Q: What surface of the target does the binder cover?

A: A mostly helical face of an LprI family lysozyme inhibitor from the Enterobacter cloacae complex, where acidic side chains lie beside nonpolar ones. The binder is a nanobody. Every structure and outcome here is computed, not measured.

Q: These are the starting sequences.

Target: MMSSPMFRQVRNIVLALLLLPPGTVSAASFTCAGVTAQDEKAICADRELSEKDVRMATTLDMLRKVVLMGGRGALQDEQAAWLQKRQACGDNTVCLSHLYDDRIDELNDQYQHIVASFNR

Nanobody: QVQLVESGGGLVQAGGSLRLSCAASRRITISFIMAWFRQAPGKEREFVAKIELLDGSTTYGDSVKGRFTISRDNAEYLVYLQMDSLKPEDTAVYYCAAKYAIFDGDITEENGYWGQGTQVTVSS

Co-folded model of the target and the binder:
Amino acid sequence: MMSSPMFRQVRNIVLALLLLPPGTVSAASFTCAGVTAQDEKAICADRELSEKDVRMATTLDMLRKVVLMGGRGALQDEQAAWLQKRQACGDNTVCLSHLYDDRIDELNDQYQHIVASFNR
Amino acid sequence: QVQLVESGGGLVQAGGSLRLSCAASRRITISFIMAWFRQAPGKEREFVAKIELLDGSTTYGDSVKGRFTISRDNAEYLVYLQMDSLKPEDTAVYYCAAKYAIFDGDITEENGYWGQGTQVTVSS
């Protein structure tokens, strides 16, 4: 009577933890597990690009909360178009890095314009 | 912050052509609406042309339709105003302006970026 269900359960829990892929931690705007697009693969594989994606997505979310109703539609359309440009970079990390830097600066500038209007 | 610098102004005879350039301090992205305005001495500032960079659509003031063309450089730092069939009435300081599309209404000092202007003088 050496077969303990508790010993098999502990082994299965440990194996499940060891089998978690590194990509189960999502970049802020998408999960990395199972991505097939070349740009997403490159972003997930590069810590600096993943950090830029988190910063871009966070900045976008903050901006979305402070724009007026008409501006939210424009922001959504712009983000969709920007994602197409990101996809066109493929796995080119220089292209991706440049695109993220420009987008982050742009989103921050738009946010600062709104903040400045409150301080008039 | 975006800085805009106009160039290409000067003196030209009526019927002639000029091309104005607007250089941006950073990449002009799909989020922008770019425009040209002009102001003659003693007159109010007049809309000339705009381009919406998301879809490339263009709009022109009635006084310049068919004569002026707004376009952008593929390198994404320049916007052009091609001015053909120039008239003495086109004499003005020409201003480049930019606004993010998320802000409603016309480009203003509060919601946009403006260059310092370039003089265009059309002699008869």

How do I read the steps?

A: Each step mutates the nanobody and is compared with the parent, the best design so far. Numbering runs sequentially along each chain, not by an antibody scheme.

Q: Categorise Y100D in CDR3: affinity-enhancing, affinity-reducing or affinity-neutral?

A: Predicted to be strongly affinity-reducing. Y100 lies against the target's E106, D109 and Q110 and hydrogen-bonds to D109. The variant has no reliable placement, plausibly because aspartate removes the ring and brings negative charge to an acidic patch.

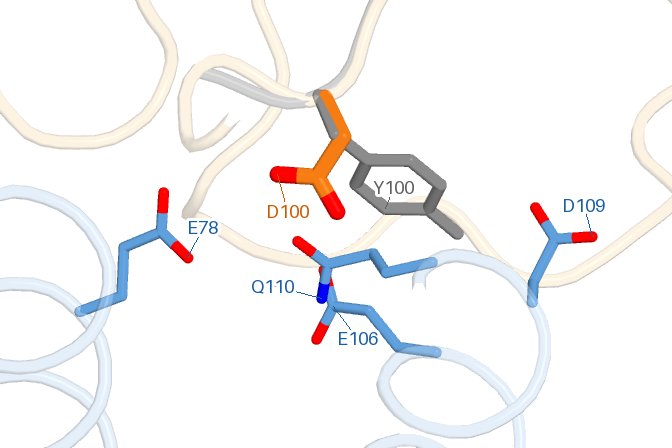
Y100D laid onto the parent's pose near target E106, D109 and Q110, with the old side chain gray, the new one orange and target residues blue. The close-ups each come from a single predicted structure, whose polar contacts are dashed; some don't hold up in repeat predictions, and the text doesn't count them.

Q: How's binding affected by I30K in CDR1 with D104H in CDR3?

A: Very negatively, in the prediction. I30 rests on the target's E78, A81 and W82, while D104 only grazes target G70. No clear binding mode emerges. Lysine may fit poorly in that partly nonpolar spot, but either mutation could be responsible.

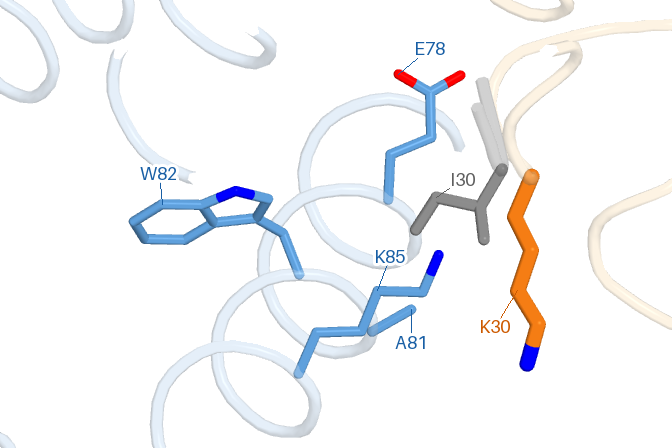
I30K beside target E78, A81, W82 and K85.

Q: Quick sanity check on T29I in CDR1 with Y113L in CDR3: gain, loss or wash?

A: A predicted loss. T29 hydrogen-bonds to the target's E106, and Y113 to the target's D109 and H113. Neither new side chain can make such bonds, which may explain why the pose becomes uncertain.

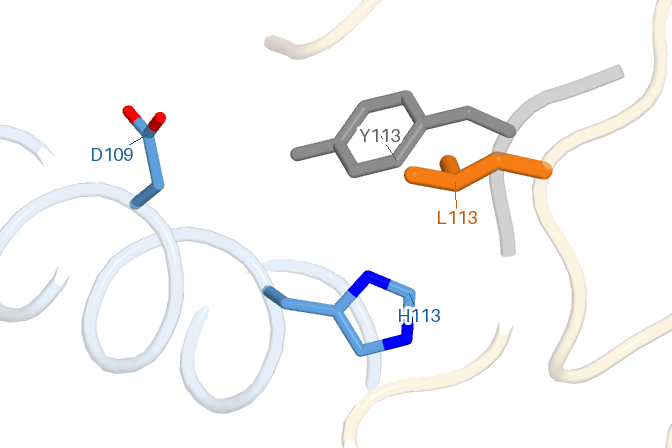
Y113L beside target D109 and H113.

Q: Does Y100H with F103I, both in CDR3, improve binding?

A: No, predicted binding is far worse, with no dependable pose. Histidine is shorter than tyrosine and may miss the target's D109, while isoleucine replaces a ring that sits on the target's H113 and I114. Their effects can't be separated.

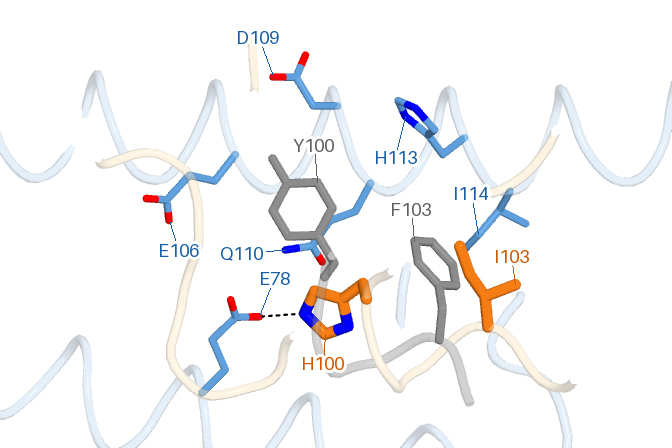
Y100H and F103I near target E106, D109, Q110, H113 and I114.

Q: Which category fits Y100H with Y113H?

A: Strongly affinity-reducing, as modelled. Both tyrosines hydrogen-bond to the target's D109, and the variant finds no convincing position. Histidines can form hydrogen bonds too, but probably lack the reach here.

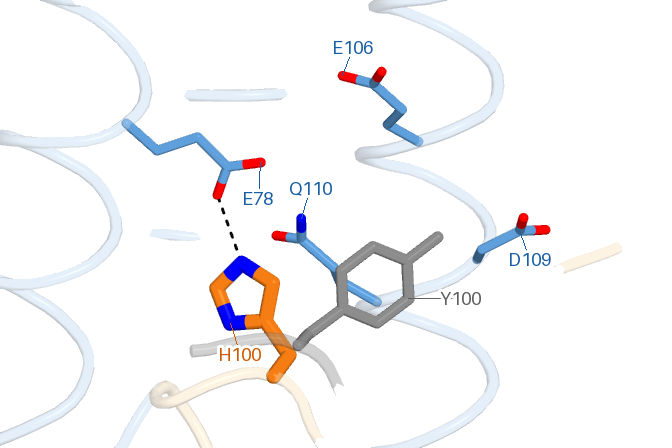
Y100H near target E78, E106, D109 and Q110.

Q: How's binding affected by Y100F alone?

A: Negatively, by prediction. The ring stays and only the hydroxyl goes, yet the pose becomes unreliable. That suggests the hydrogen bond to the target's D109 matters beyond the ring's packing.

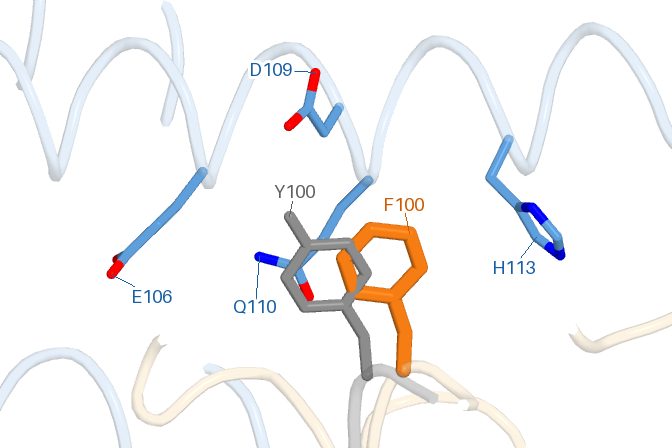
Y100F near target E106, D109, Q110 and H113.

Q: I30A: gain, loss or wash?

A: A predicted gain. Alanine gives up isoleucine's packing on the target's E78, A81 and W82, only brushing E78 and A81. Meanwhile the binder's R26 gains a hydrogen bond to the backbone of target D102, and its S31 settles against target E78. Less bulk may let CDR1 seat better. This becomes the parent.

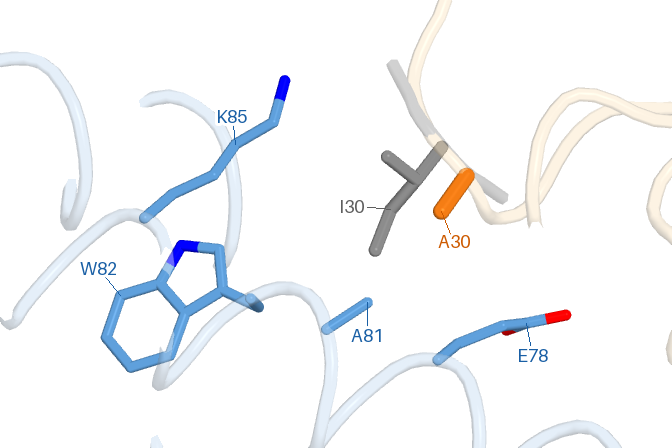
I30A beside target E78, A81, W82 and K85.

Q: Does S31L in CDR1 with L54F in CDR2 improve binding?

A: No, it makes predicted binding much worse and leaves the placement unresolved. S31 fits against the target's E78 and E106, hydrogen-bonding to E106, and L54 leans on target D77. Leucine cannot keep that bond, and both larger side chains may crowd this polar surface.

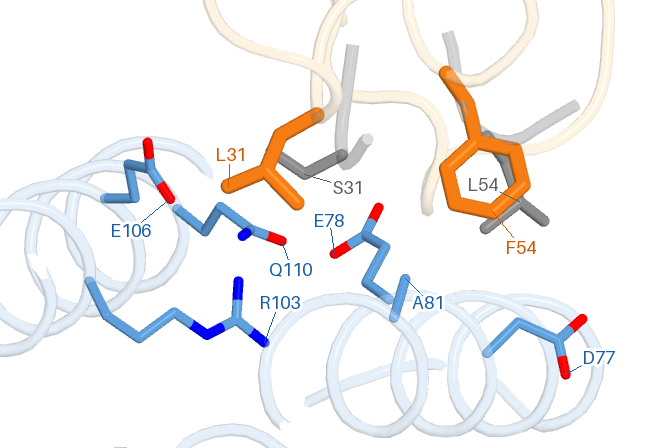
S31L and L54F near target D77, E78, R103 and E106.

Q: Categorise S31Y with I102Q in CDR3.

A: Strongly affinity-reducing in the prediction, without a trustworthy pose. Tyrosine may be too large for serine's place between the target's E78 and E106. Glutamine puts a polar group where I102 meets the target's A74, L75 and Q110, a largely nonpolar spot. Either could do the damage.

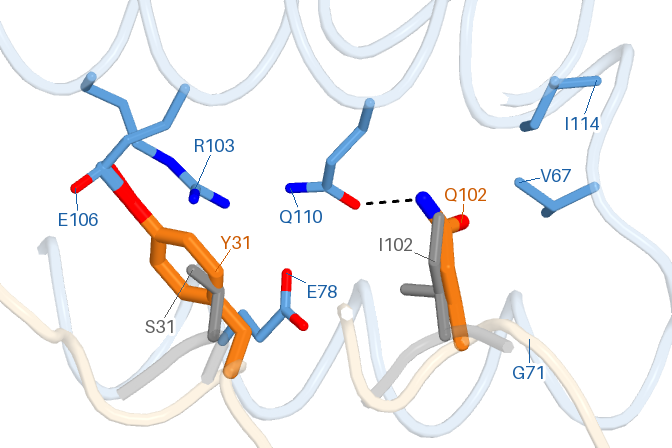
S31Y and I102Q near target V67, G71, E78, E106 and Q110.

Q: How's binding affected by R27K in CDR1 with A101M in CDR3?

A: It isn't, really, as computed. R27 has a salt bridge to target D102 and a hydrogen bond to target H98, whereas lysine just skims D102. Methionine firms up alanine's faint contact with target A74. The effects may cancel or both be small. The parent stays.

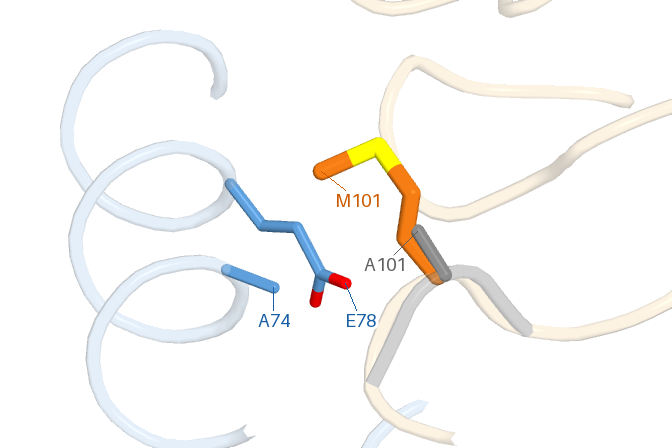
A101M beside target A74 and E78.

Q: Quick check on F32H in CDR1 with L54R: gain, loss or wash?

A: A predicted loss. Arginine keeps leucine's packing on the target's D77 and adds a salt bridge to it, while either ring at 32 scarcely reaches target E106. The contacts don't explain the drop.

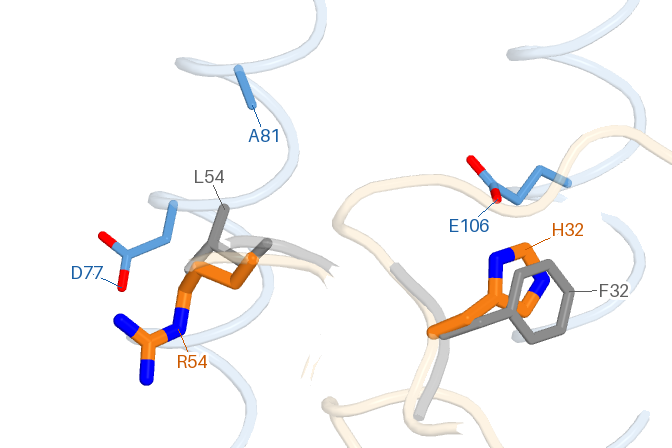
F32H and L54R near target D77, A81 and E106.

Q: Does Y100H with Y113S improve binding?

A: No, it is predicted to be far worse, and no stable placement appears. Both tyrosines contact the target's D109 and H113 in the parent. Serine keeps a hydroxyl, but presumably cannot deliver it to D109 or replace the ring's packing.

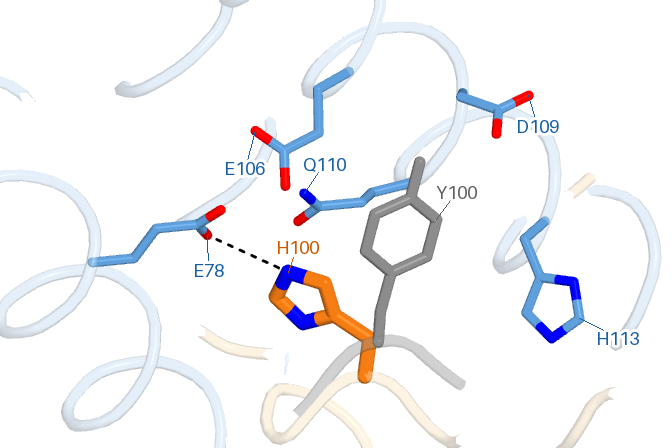
Y100H near target E106, D109, Q110 and H113.

Q: How would you categorise R27K with Y100F?

A: Strongly affinity-reducing, by prediction, with the pose in doubt. Y100F removes a hydrogen bond to target D109 and already hurt on its own. R27K may add to that by loosening the link to target D102, though it was tolerated alongside A101M.

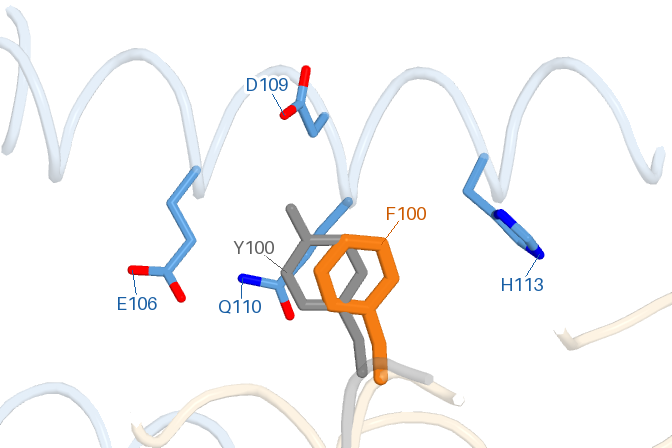
Y100F near target E106, D109, Q110 and H113.

Q: How's binding affected by R26H in CDR1 with N111K in CDR3?

A: Very negatively, as modelled, and no credible pose remains. R26 lies on the target's E106 and bonds to the backbone of target D102, while N111 hardly meets target H113. Shorter, mostly neutral histidine may suit that acidic stretch less than arginine, but the lysine could also contribute.

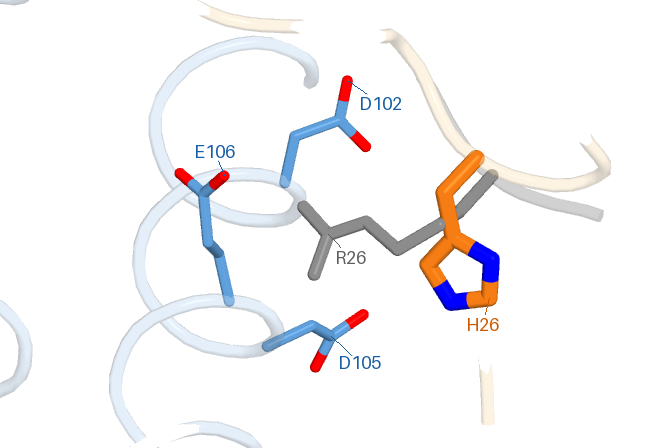
R26H near target D102, D105 and E106.

Q: F103L with D106P, both in CDR3: gain, loss or wash?

A: A predicted gain. Leucine keeps phenylalanine's contact with the target's H113 and I114, and the binder's I102 now reaches target L63. Binder position 106 has no lasting contact before or after. Proline might stiffen the loop, and losing aspartate might ease repulsion, but neither mutation is isolated. Both carry forward.

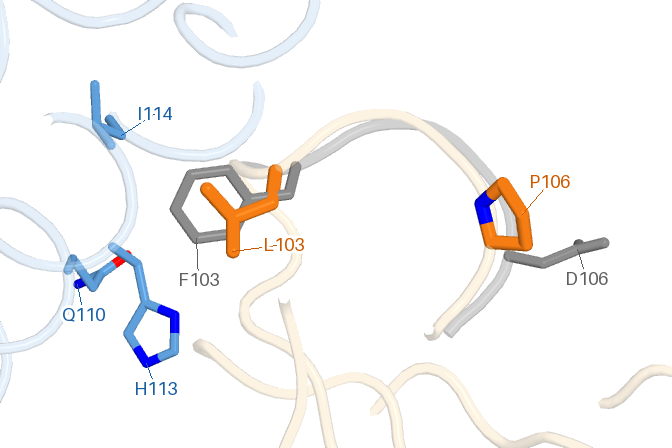
F103L and D106P, with target Q110, H113 and I114.

Q: Does F32Y with E52K in CDR2 improve binding?

A: Yes, predicted binding improves, though the contacts don't show why. Position 32 still only grazes target E106, and 52 makes no persistent contact. The binder's S31 even loses a hydrogen bond to target R103 and its packing on target E106, and framework E76 loses its salt bridge to target K85. More positive charge may suit this acidic face. Both mutations join the parent.

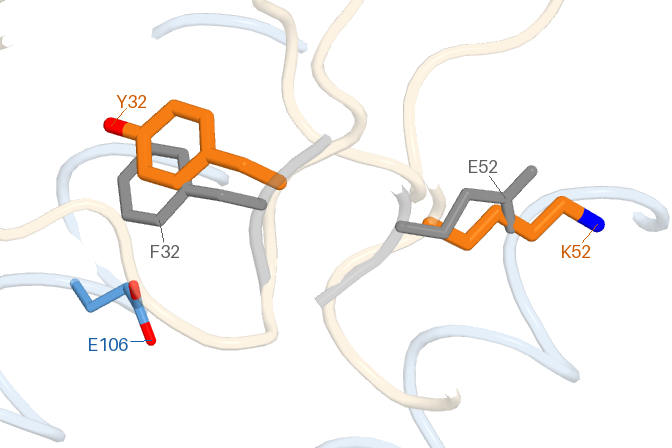
F32Y and E52K, with target E106.

Q: Categorise L54R with Y100W.

A: Predicted to be strongly affinity-reducing. Arginine retains only a faint touch on target D77. Tryptophan trades tyrosine's contacts with the target's E106, D109 and H113 for packing on L63 and V67 and a hydrogen bond to E78, still touching Q110. The binder's I102 gains target V67, and its Y113 gains target D109 and H113. These apparently don't compensate, though L54R may share the blame.

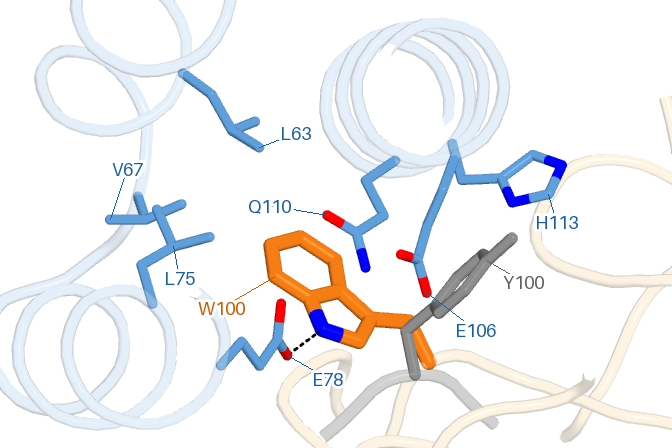
Y100W among target L63, V67, E78, E106, Q110 and H113.

Q: How's binding affected by M34I in CDR1 with L53A in CDR2?

A: Positively, in the prediction. Neither position holds a contact with the target before or after, so the effect is probably indirect, through loop shape. The binder's S31 regains its bond to target R103, and its E76 the salt bridge to target K85, although its R27 now sits near that like-charged lysine. Both mutations are kept.

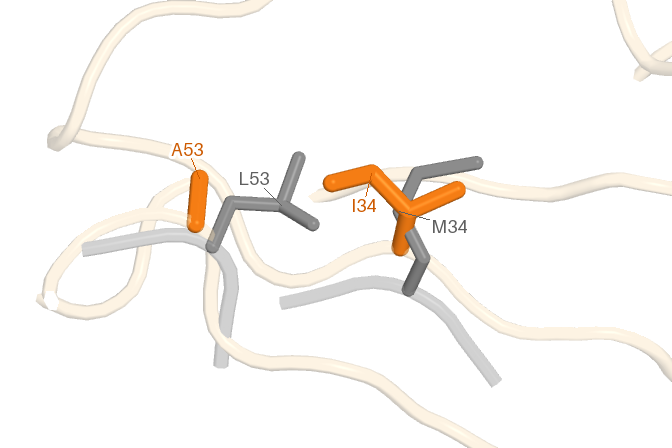
M34I and L53A, with no target residue close enough to draw.

Q: Which design is best overall?

A: That last one, carrying I30A, F32Y, M34I, E52K, L53A, F103L and D106P. It is predicted to bind far better than the start, with a confidently modelled interface.

Final nanobody: QVQLVESGGGLVQAGGSLRLSCAASRRITASYIIAWFRQAPGKEREFVAKIKALDGSTTYGDSVKGRFTISRDNAEYLVYLQMDSLKPEDTAVYYCAAKYAILDGPITEENGYWGQGTQVTVSS

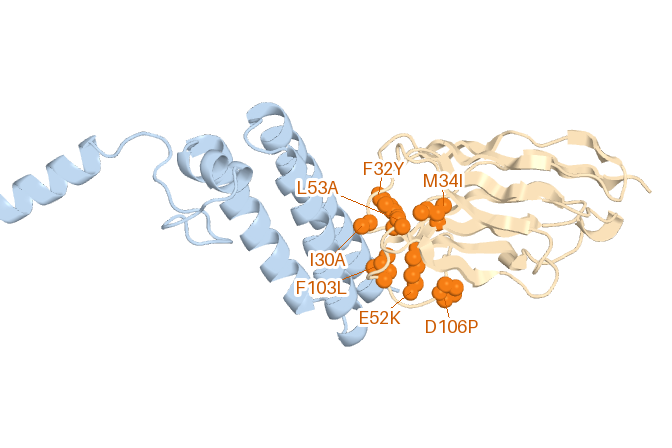
The final complex, with the target pale blue, the binder pale orange and side chains that differ from the start as orange spheres.

Q: What does this target want from a binder?

A: The predictions favor tyrosine at binder position 100, with its ring against the target's E106, Q110 and H113 and its hydroxyl bonded to D109. Every variant replacing it fares worse. The binder's Y113 also bonds to D109, and small hydroxyl side chains at 29 and 31 engage target E106, although these positions only change in pairs.

They also favor nonpolar side chains at binder 102 and 103, with isoleucine on the target's L63, A74, L75 and I114 and leucine on its H113 and I114. Alanine beats isoleucine at 30, and positions with little direct contact offer room to improve.

The predictions argue against losing those hydroxyls and, less certainly, against bulk at 31, a polar residue at 102, or replacing the binder's R26 or L54. An added salt bridge or new packing doesn't by itself make a better design.